The target is the iron-only hydrogenase system regulator from Clostridia, or possibly one domain of it.

Target sequence: MNIYVMGISVEKRSEFGPKVQEILTRHGDRIIARFGIHDAENGSGLITLNVRGEEKFMEELAEELSAIPTVTVKYMSLK

Starting nanobody, numbered sequentially rather than by an antibody scheme: QVQLQQSGGGLVQAGGSLRLSCAASGRTSSIVAVGWFRQAPGKEREFVGGIRWRSGSTTYADSVRGRFTISRDDAKATVYLQMNSLKPEDTAVYYCATASSYTPMDSISGYDIWGQGTQVTVSS

Computed backbone of the complex, before any changes:
């Protein structure tokens, strides 16, 4: 298993942020850290995660999250 | 700085086959998906199929499912579109494109680097 950084962009944070957080909560045993940053001027948010897993899990999580409108996901391996 | 070079294409009779290639070079580690799109004269560019770069998971438009197959050669950083049982309505300019972020594979706005296009003509 490796440690990843995942970035999640949400443009309509008040509308779609809760759905993103619901998904993250279902995978809470894999998430080491979770930070949120608000862009109040544009109503958007950035969520940064440290996630323990393997590449297949990371891609599956990225696909699940990106199915939510306005959500874009990137990740990279740290270890 | 991904560059895409397309090859293949041409004229084929209905029922025939063609194989298109899309060779990626440059910073290929940023690629998360390769999509194939096509544009017939007077029509909008439409999704044909795509492949996740790392996992190899594929998705196809309903109009080509079962006839077209996408594969990848990791050593050559090249994606192929195998087109079988071709029909006159498959006539179009075919484009490959790469995405650097996770969005739905059939969403054209998620693709940021595009190949130059190759003509496929299917005669009846």
């Amino acid at each position: 298993m490796n440690i990843y950084v995942m970035g999640i962009s949400v443009e309509k944070r008040s509308e779609f942020g809760p759905k993103v957080q619901e998904i993250l909560t279902r995978h809470g045993d894999r998430i080491i850290a979770r930070f949120g940053i608000h862009d109040a001027e544009n109503g958007s948010g950035l969520i940064t995660l440290n996630v323990r897993g393997e590449e297949k899990f990371m891609e599956e999580l990225a696909e699940e999250l990106s199915a939510i409108p306005t959500v874009t996901v990137k990740y990279m391996s740290l270890k | 700085q991904v560059q895409l070079q397309q090859s293949g294409g041409g004229l084929v009779q209905a029922g025939g086959s063609l194989r298109l290639s899309c060779a990626a070079s440059g910073r290929t580690s940023s690629i998360v998906a390769v999509g194939w799109f096509r544009q017939a004269p007077g029509k909008e560019r439409e999704f044909v199929g795509g492949i996740r770069w790392r996992s190899g998971s594929t998705t196809y438009a309903d109009s080509v499912r079962g006839r077209f197959t996408i594969s990848r050669d990791d050593a050559k950083a090249t994606v192929y579109l195998q087109m079988n049982s071709l029909k006159p309505e498959d006539t179009a300019v075919y484009y490959c494109a790469t995405a650097s972020s996770y969005t739905p594979m059939d969403s054209i706005s998620g693709y940021d680097i595009w190949g130059q296009g190759t003509q496929v003509t299917v005669s009846s």

All the structures and effects on binding described here are computed predictions, and none has been measured in a laboratory.

How does the nanobody fare with R52K in its CDR2 loop, plus S100W and P104Q in CDR3?

Result: The mutant ranks lower than the start, which remains the working design. The binder's R52 lies against target E63 and forms a salt bridge with it, while S100 and P104 only graze target K74 and S66. Lysine keeps the positive charge but lacks arginine's broad, flat end. The mutant cannot be placed reliably on the target, and any of the mutations could be responsible.

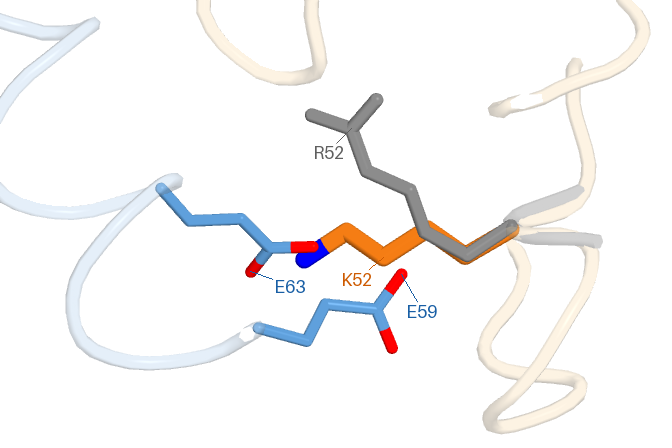
R52K laid onto the earlier pose, with the old side chain gray, the new one orange and target E59 and E63 blue. Throughout, dashed lines are the polar contacts of just the one model drawn; the text counts only contacts that most of the models share.

What happens with V32L in CDR1, together with S100A and Y102M in CDR3?

Result: This combination ranks lower. V32 has no steady contact with the target, but Y102 nestles among target E59, A62 and E63 on a helix and V73 and Y75 on a strand. It also hydrogen bonds to E59 and pairs backbones with V73. Losing its ring is a plausible reason why the mutant has no clear binding mode, though that mutation is not isolated.

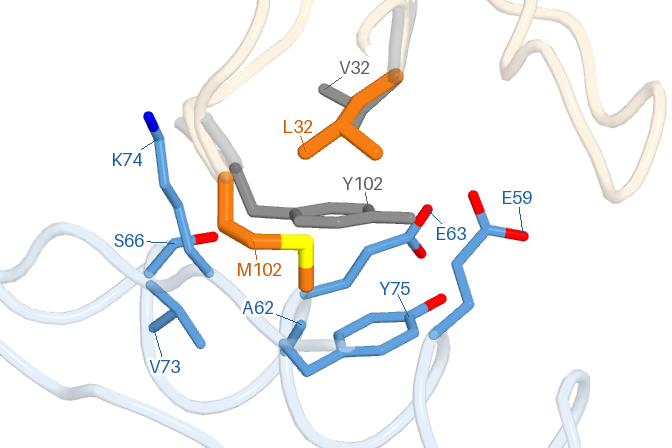
Y102M and V32L overlaid on the earlier pose, with target residues including E59, A62, E63, V73 and Y75.

What do R52S and S55R in CDR2 do alongside Y102I?

Result: They rank lower than the working design, and the predicted complex is uncertain. The binder's S55 only brushes target E59, so an arginine there could in principle find an acidic partner. However, serine at 52 gives up the reach to target E63, and isoleucine at 102 replaces a flat ring with a shorter, branched group.

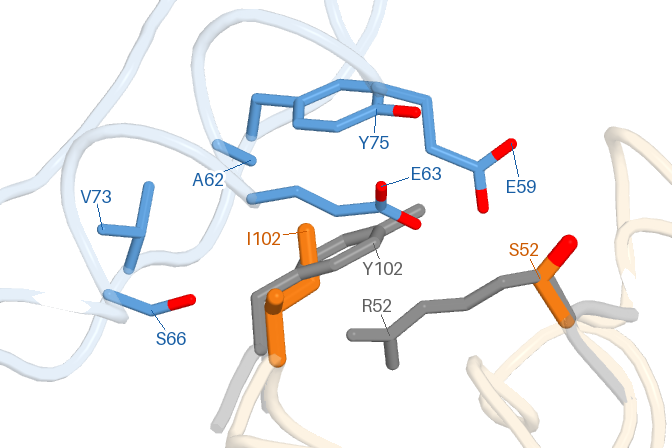
Y102I and R52S on the earlier pose, with target E59, A62, E63, S66, V73 and Y75.

How does Y102D do on its own?

Result: It ranks lower, with no dependable placement on the target. Aspartate removes the ring that fills the space between the target's helix and strand, and would put a negative charge near target E59 and E63. This single mutation shows that the side chain matters to the prediction, probably through its fit, with repulsion a possible further cost.

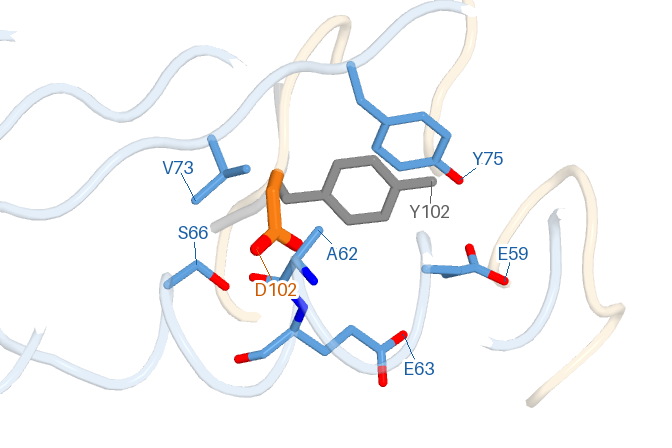
Y102D superimposed on the earlier pose, among target E59, A62, E63, S66, V73 and Y75.

What about Y102W, combined with S55M and P104D?

Result: The ranking is lower. Tryptophan keeps position 102 aromatic, but it is bulkier than tyrosine and has no hydroxyl, while P104D adds an acid near an already acidic target helix. Either could hurt, but the mutant's position is too uncertain for its contacts to tell.

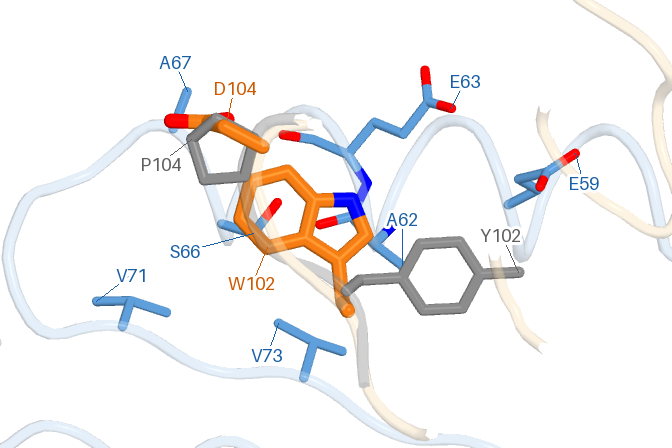
Y102W and P104D laid onto the earlier pose, with target residues including E59, E63, S66, A67 and V73.

What is the effect of R52S alone?

Result: This mutant ranks lower and finds no well-defined position. Serine is too short to lie along target E63 as arginine does, and it has no charge for a salt bridge. Size and charge are lost together, so either could account for the drop.

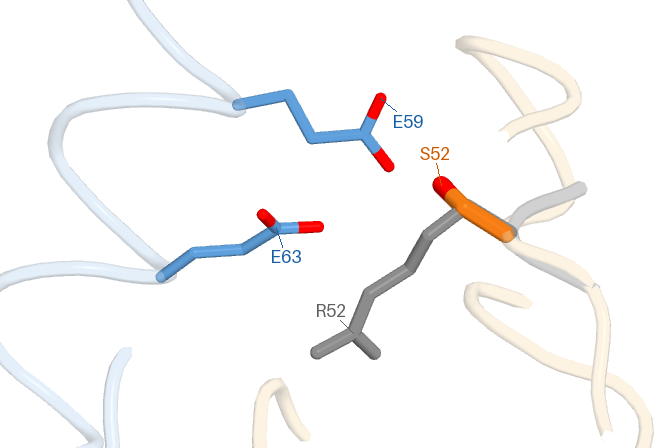
R52S on the earlier pose, beside target E59 and E63.

How do two histidines in CDR2, R52H and S55H, compare?

Result: The pair ranks lower. The original residues face target E63 and E59, both negatively charged. Histidine is shorter than arginine and mostly uncharged at neutral pH, so it probably replaces the contact with E63 poorly. No trustworthy complex emerges to confirm this or to separate the mutations.

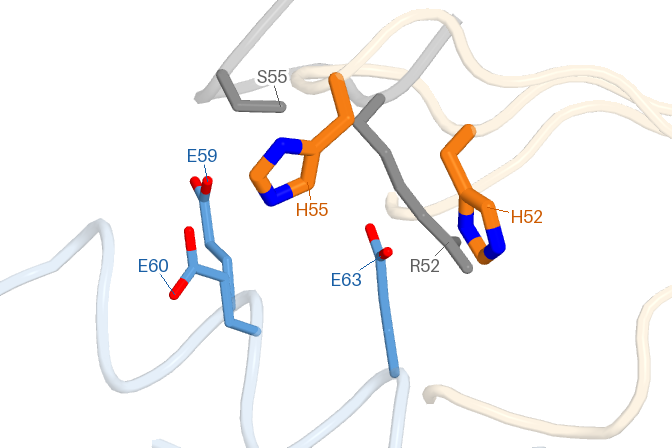
R52H and S55H with target E59, E60 and E63.

What follows from R54F in CDR2, with T103K and P104Q in CDR3?

Result: The mutant ranks lower, and its binding mode is unresolved. In the working design, R54 forms a salt bridge with target E55 and a hydrogen bond to target Y75, neither of which a phenylalanine side chain can supply. T103 rests against target T72, and a lysine there would bring positive charge toward the strand that carries target K74. Either change may contribute, as may the loss of proline.

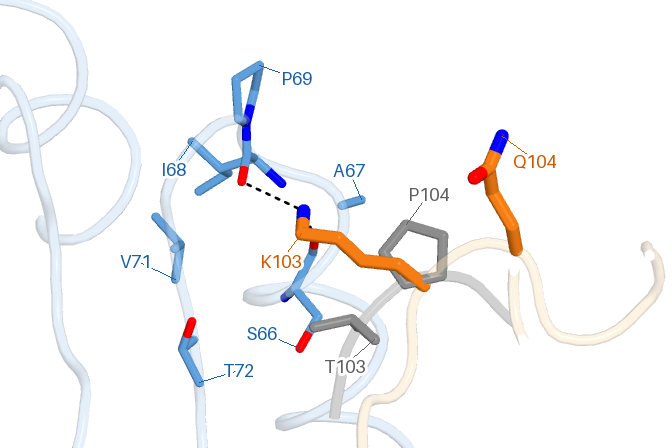
T103K and P104Q with target S66, A67, I68, P69, V71 and T72.

Where does R54Y land when paired with S101Q in CDR3?

Result: It lands lower than the working design. Tyrosine can form hydrogen bonds but cannot replace the salt bridge to target E55. The binder's S101 only skims target T72, V73 and K74, and the predicted complex is too doubtful to show what the longer glutamine does there.

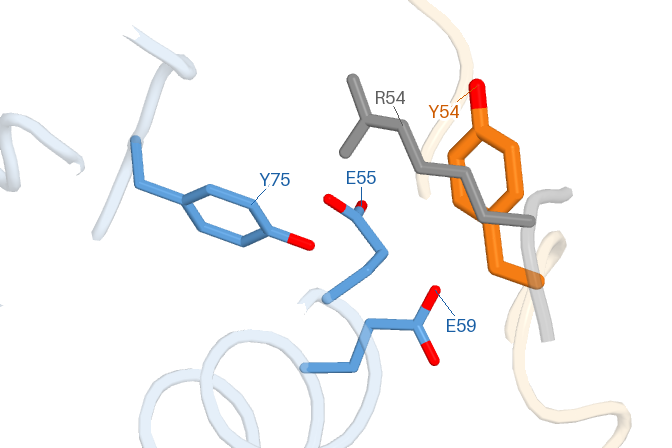
R54Y with target E55, E59 and Y75.

How do R54L, S55P and Y102K perform together?

Result: They rank lower, without a reliable fit to the target. Leucine removes the charge that pairs with target E55, and proline constrains the CDR2 backbone. Lysine at 102 might suit the nearby glutamates, but it offers no ring to target A62, V73 and Y75. The individual costs cannot be separated.

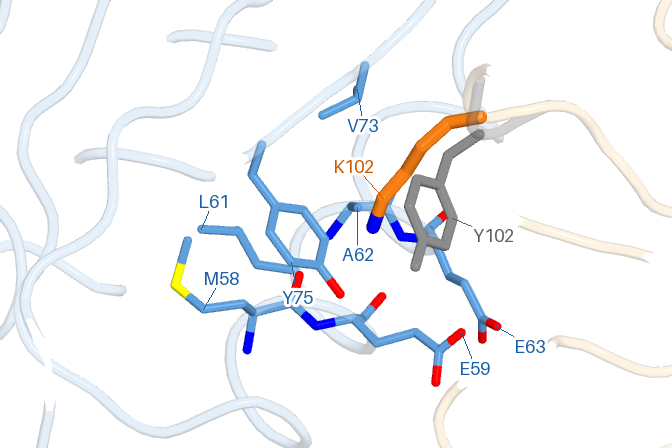
Y102K overlaid on the earlier pose, with target residues including E59, A62, E63, V73 and Y75.

What does the single mutation R52D do?

Result: It ranks lower. A short, negative side chain replaces the long, positive one that pairs with target E63. Lost contact and repulsion are both likely causes, although the mutant's own contacts cannot be read with any confidence.

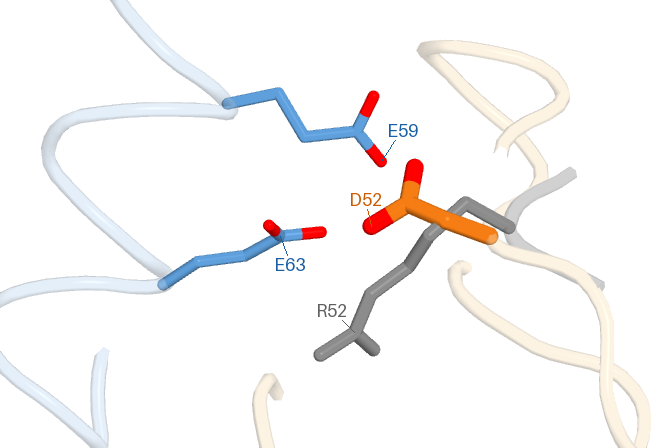
R52D laid onto the earlier pose, near target E59 and E63.

What does the single mutation S101D do?

Result: It ranks higher and becomes the working design. Where serine hardly meets the target's strand, aspartate lies against target K74 and forms a salt bridge with it, so matching this charge probably explains the gain. CDR2 adjusts too: R52 gains a hydrogen bond to target S66 and S55 gains one to target E63, while R54 loses its bond to target Y75.

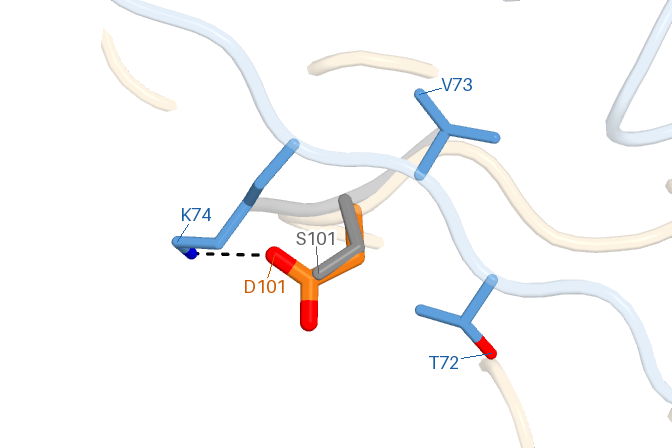
S101D with target T72, V73 and K74.

With D101 in place, what comes of A33S in CDR1, plus T103I and P104F?

Result: The ranking is about level, and the mutations are not kept. Position 33 makes no lasting target contact as either residue, and isoleucine at 103 rests on target T72 as threonine does. P104 now sits against target P69, whereas phenylalanine spreads across target A67, I68 and P69 and makes a backbone hydrogen bond with V71. The broader contact brings no overall gain in this combination.

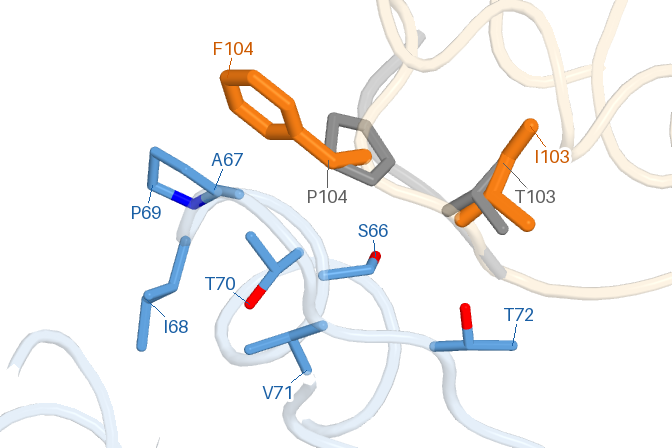
P104F and T103I with the target stretch from S66 to T72.

How do two valines, T103V and P104V, fare?

Result: They rank far lower, and the nanobody no longer has a clear placement. Valine resembles threonine in shape but lacks its hydroxyl beside target T72. At 104, it removes the proline ring that meets target P69 and restricts the binder's backbone. A change in the shape of CDR3 is one possible explanation.

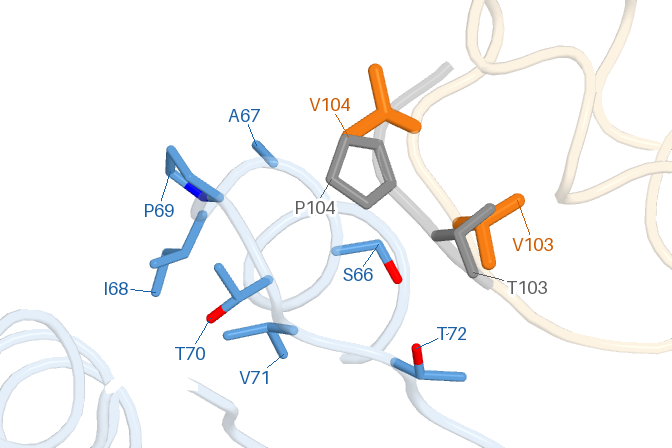
P104V and T103V with target residues S66 through T72.

What happens when P104F is the only mutation?

Result: The mutant ranks far lower. Proline's contact with target P69 gives way to a complex too uncertain to interpret. Since the same phenylalanine is tolerated alongside A33S and T103I, its effect appears to depend on the rest of the binder, for reasons the contacts do not reveal.

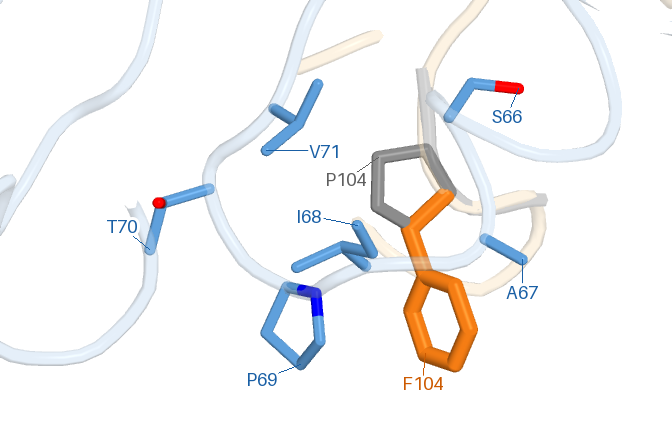
P104F with target S66, A67, I68, P69, T70 and V71.

And when P104F comes with R52W?

Result: This pair ranks lower than the working design. Tryptophan still lies against target E63 but loses arginine's hydrogen bond to target S66. F104 covers target A67, I68 and P69 and makes backbone hydrogen bonds with S66 and V71, while the binder's T103 trades close packing against target T72 for a hydrogen bond. With gains and losses mixed, the contacts do not settle why the ranking falls.

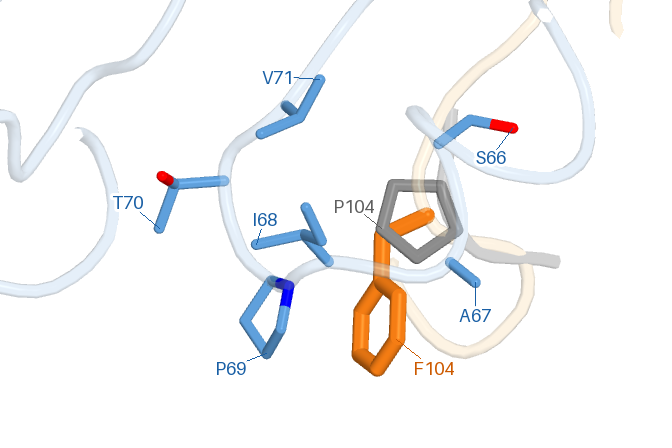
P104F beside the target segment from S66 to V71.

How does R52W do with T103I and G110K, both in CDR3?

Result: The mutant ranks far higher, and all three mutations pass into the working design. G110 has no steady target contact, but lysine reaches a new partner, forming a salt bridge with E11 in a target loop. W52 stays against target E63, though without the hydrogen bond to S66. I103 stays against target T72, and P104 gains contact with target T70. The new salt bridge is an appealing explanation, but no mutant tests it alone.

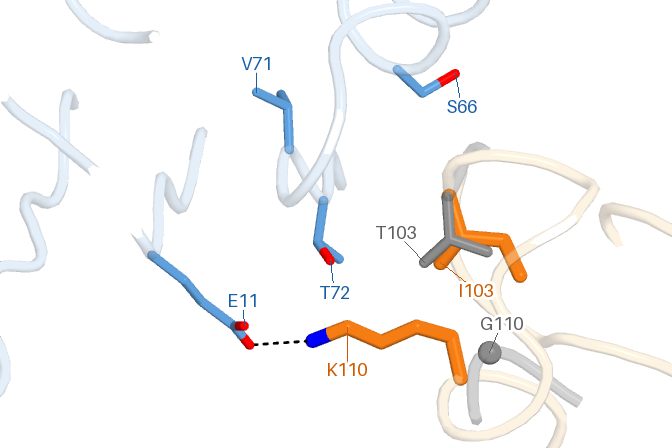
T103I and G110K with target E11, S66, V71 and T72.

What do Y102M and P104I do to this working design?

Result: Together they rank far lower, leaving no convincing arrangement on the target. Y102 sits among target A62, E63, V73 and Y75, and P104 lies along target P69, T70 and V71. Both replacements are hydrophobic, which suggests that a greasy side chain is not enough at one or both positions and that shape also matters.

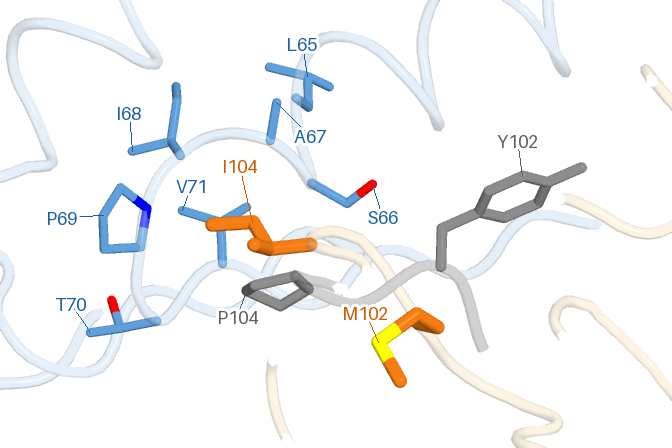
Y102M and P104I superimposed on the earlier pose, with target L65 through V71.

What is the effect of S57R in CDR2 together with P104F?

Result: The mutant ranks higher, and both mutations are kept. S57 scarcely reaches target E63, whereas the longer, positive arginine forms a salt bridge with it, a pairing that W52 cannot offer. At 104, contact shifts from target P69, T70 and V71 to A67, I68 and P69, with a backbone hydrogen bond to V71. I103 is present here and in the earlier mutant that holds level with F104, so it may help accommodate the ring. Neither new mutation can take the credit alone.

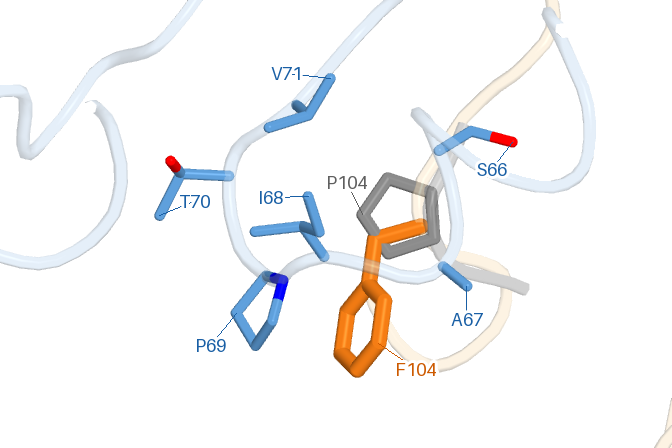
P104F with target residues S66 to V71.

This last mutant is the best design overall. It carries R52W, S57R, S101D, T103I, P104F and G110K, ranks far higher than the start and has a confidently predicted interface.

Final sequence: QVQLQQSGGGLVQAGGSLRLSCAASGRTSSIVAVGWFRQAPGKEREFVGGIWWRSGRTTYADSVRGRFTISRDDAKATVYLQMNSLKPEDTAVYYCATASDYIFMDSISKYDIWGQGTQVTVSS

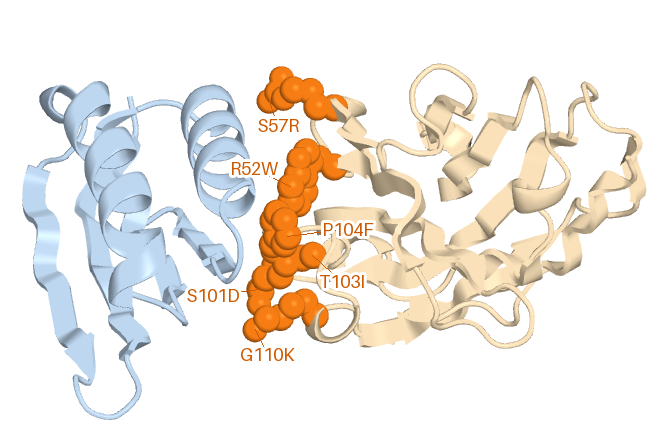
The whole final complex, with the target pale blue, the binder pale orange and the side chains that differ from the start as orange spheres.

The predictions favor a binder that matches the target's charges on either side of an aromatic anchor. That anchor is Y102, which fits between the target's helix and strand and pairs backbones with target V73. Beside it, they favor an acid at 101 for target K74, the only gain traced to a single mutation. In the best design, CDR3 also supplies isoleucine at 103 against target T72, phenylalanine at 104 across target A67 to P69, and lysine at 110 for target E11.

In CDR2, the favored pattern is long, positive side chains facing the acidic helix: R54 for target E55 and E59, and R57 for target E63, which also takes a hydrogen bond from the binder's S55. Position 52 seems to need a large side chain against E63, either arginine or, with suitable accompanying mutations, tryptophan.

The predictions argue against serine or aspartate at 52 and against paired valines at 103 and 104. Every mutant that replaces Y102 or R54 also ranks lower, although most carry other mutations. Phenylalanine at 104 is best avoided as a lone change, since it ranks higher only in the company of the final design's other mutations.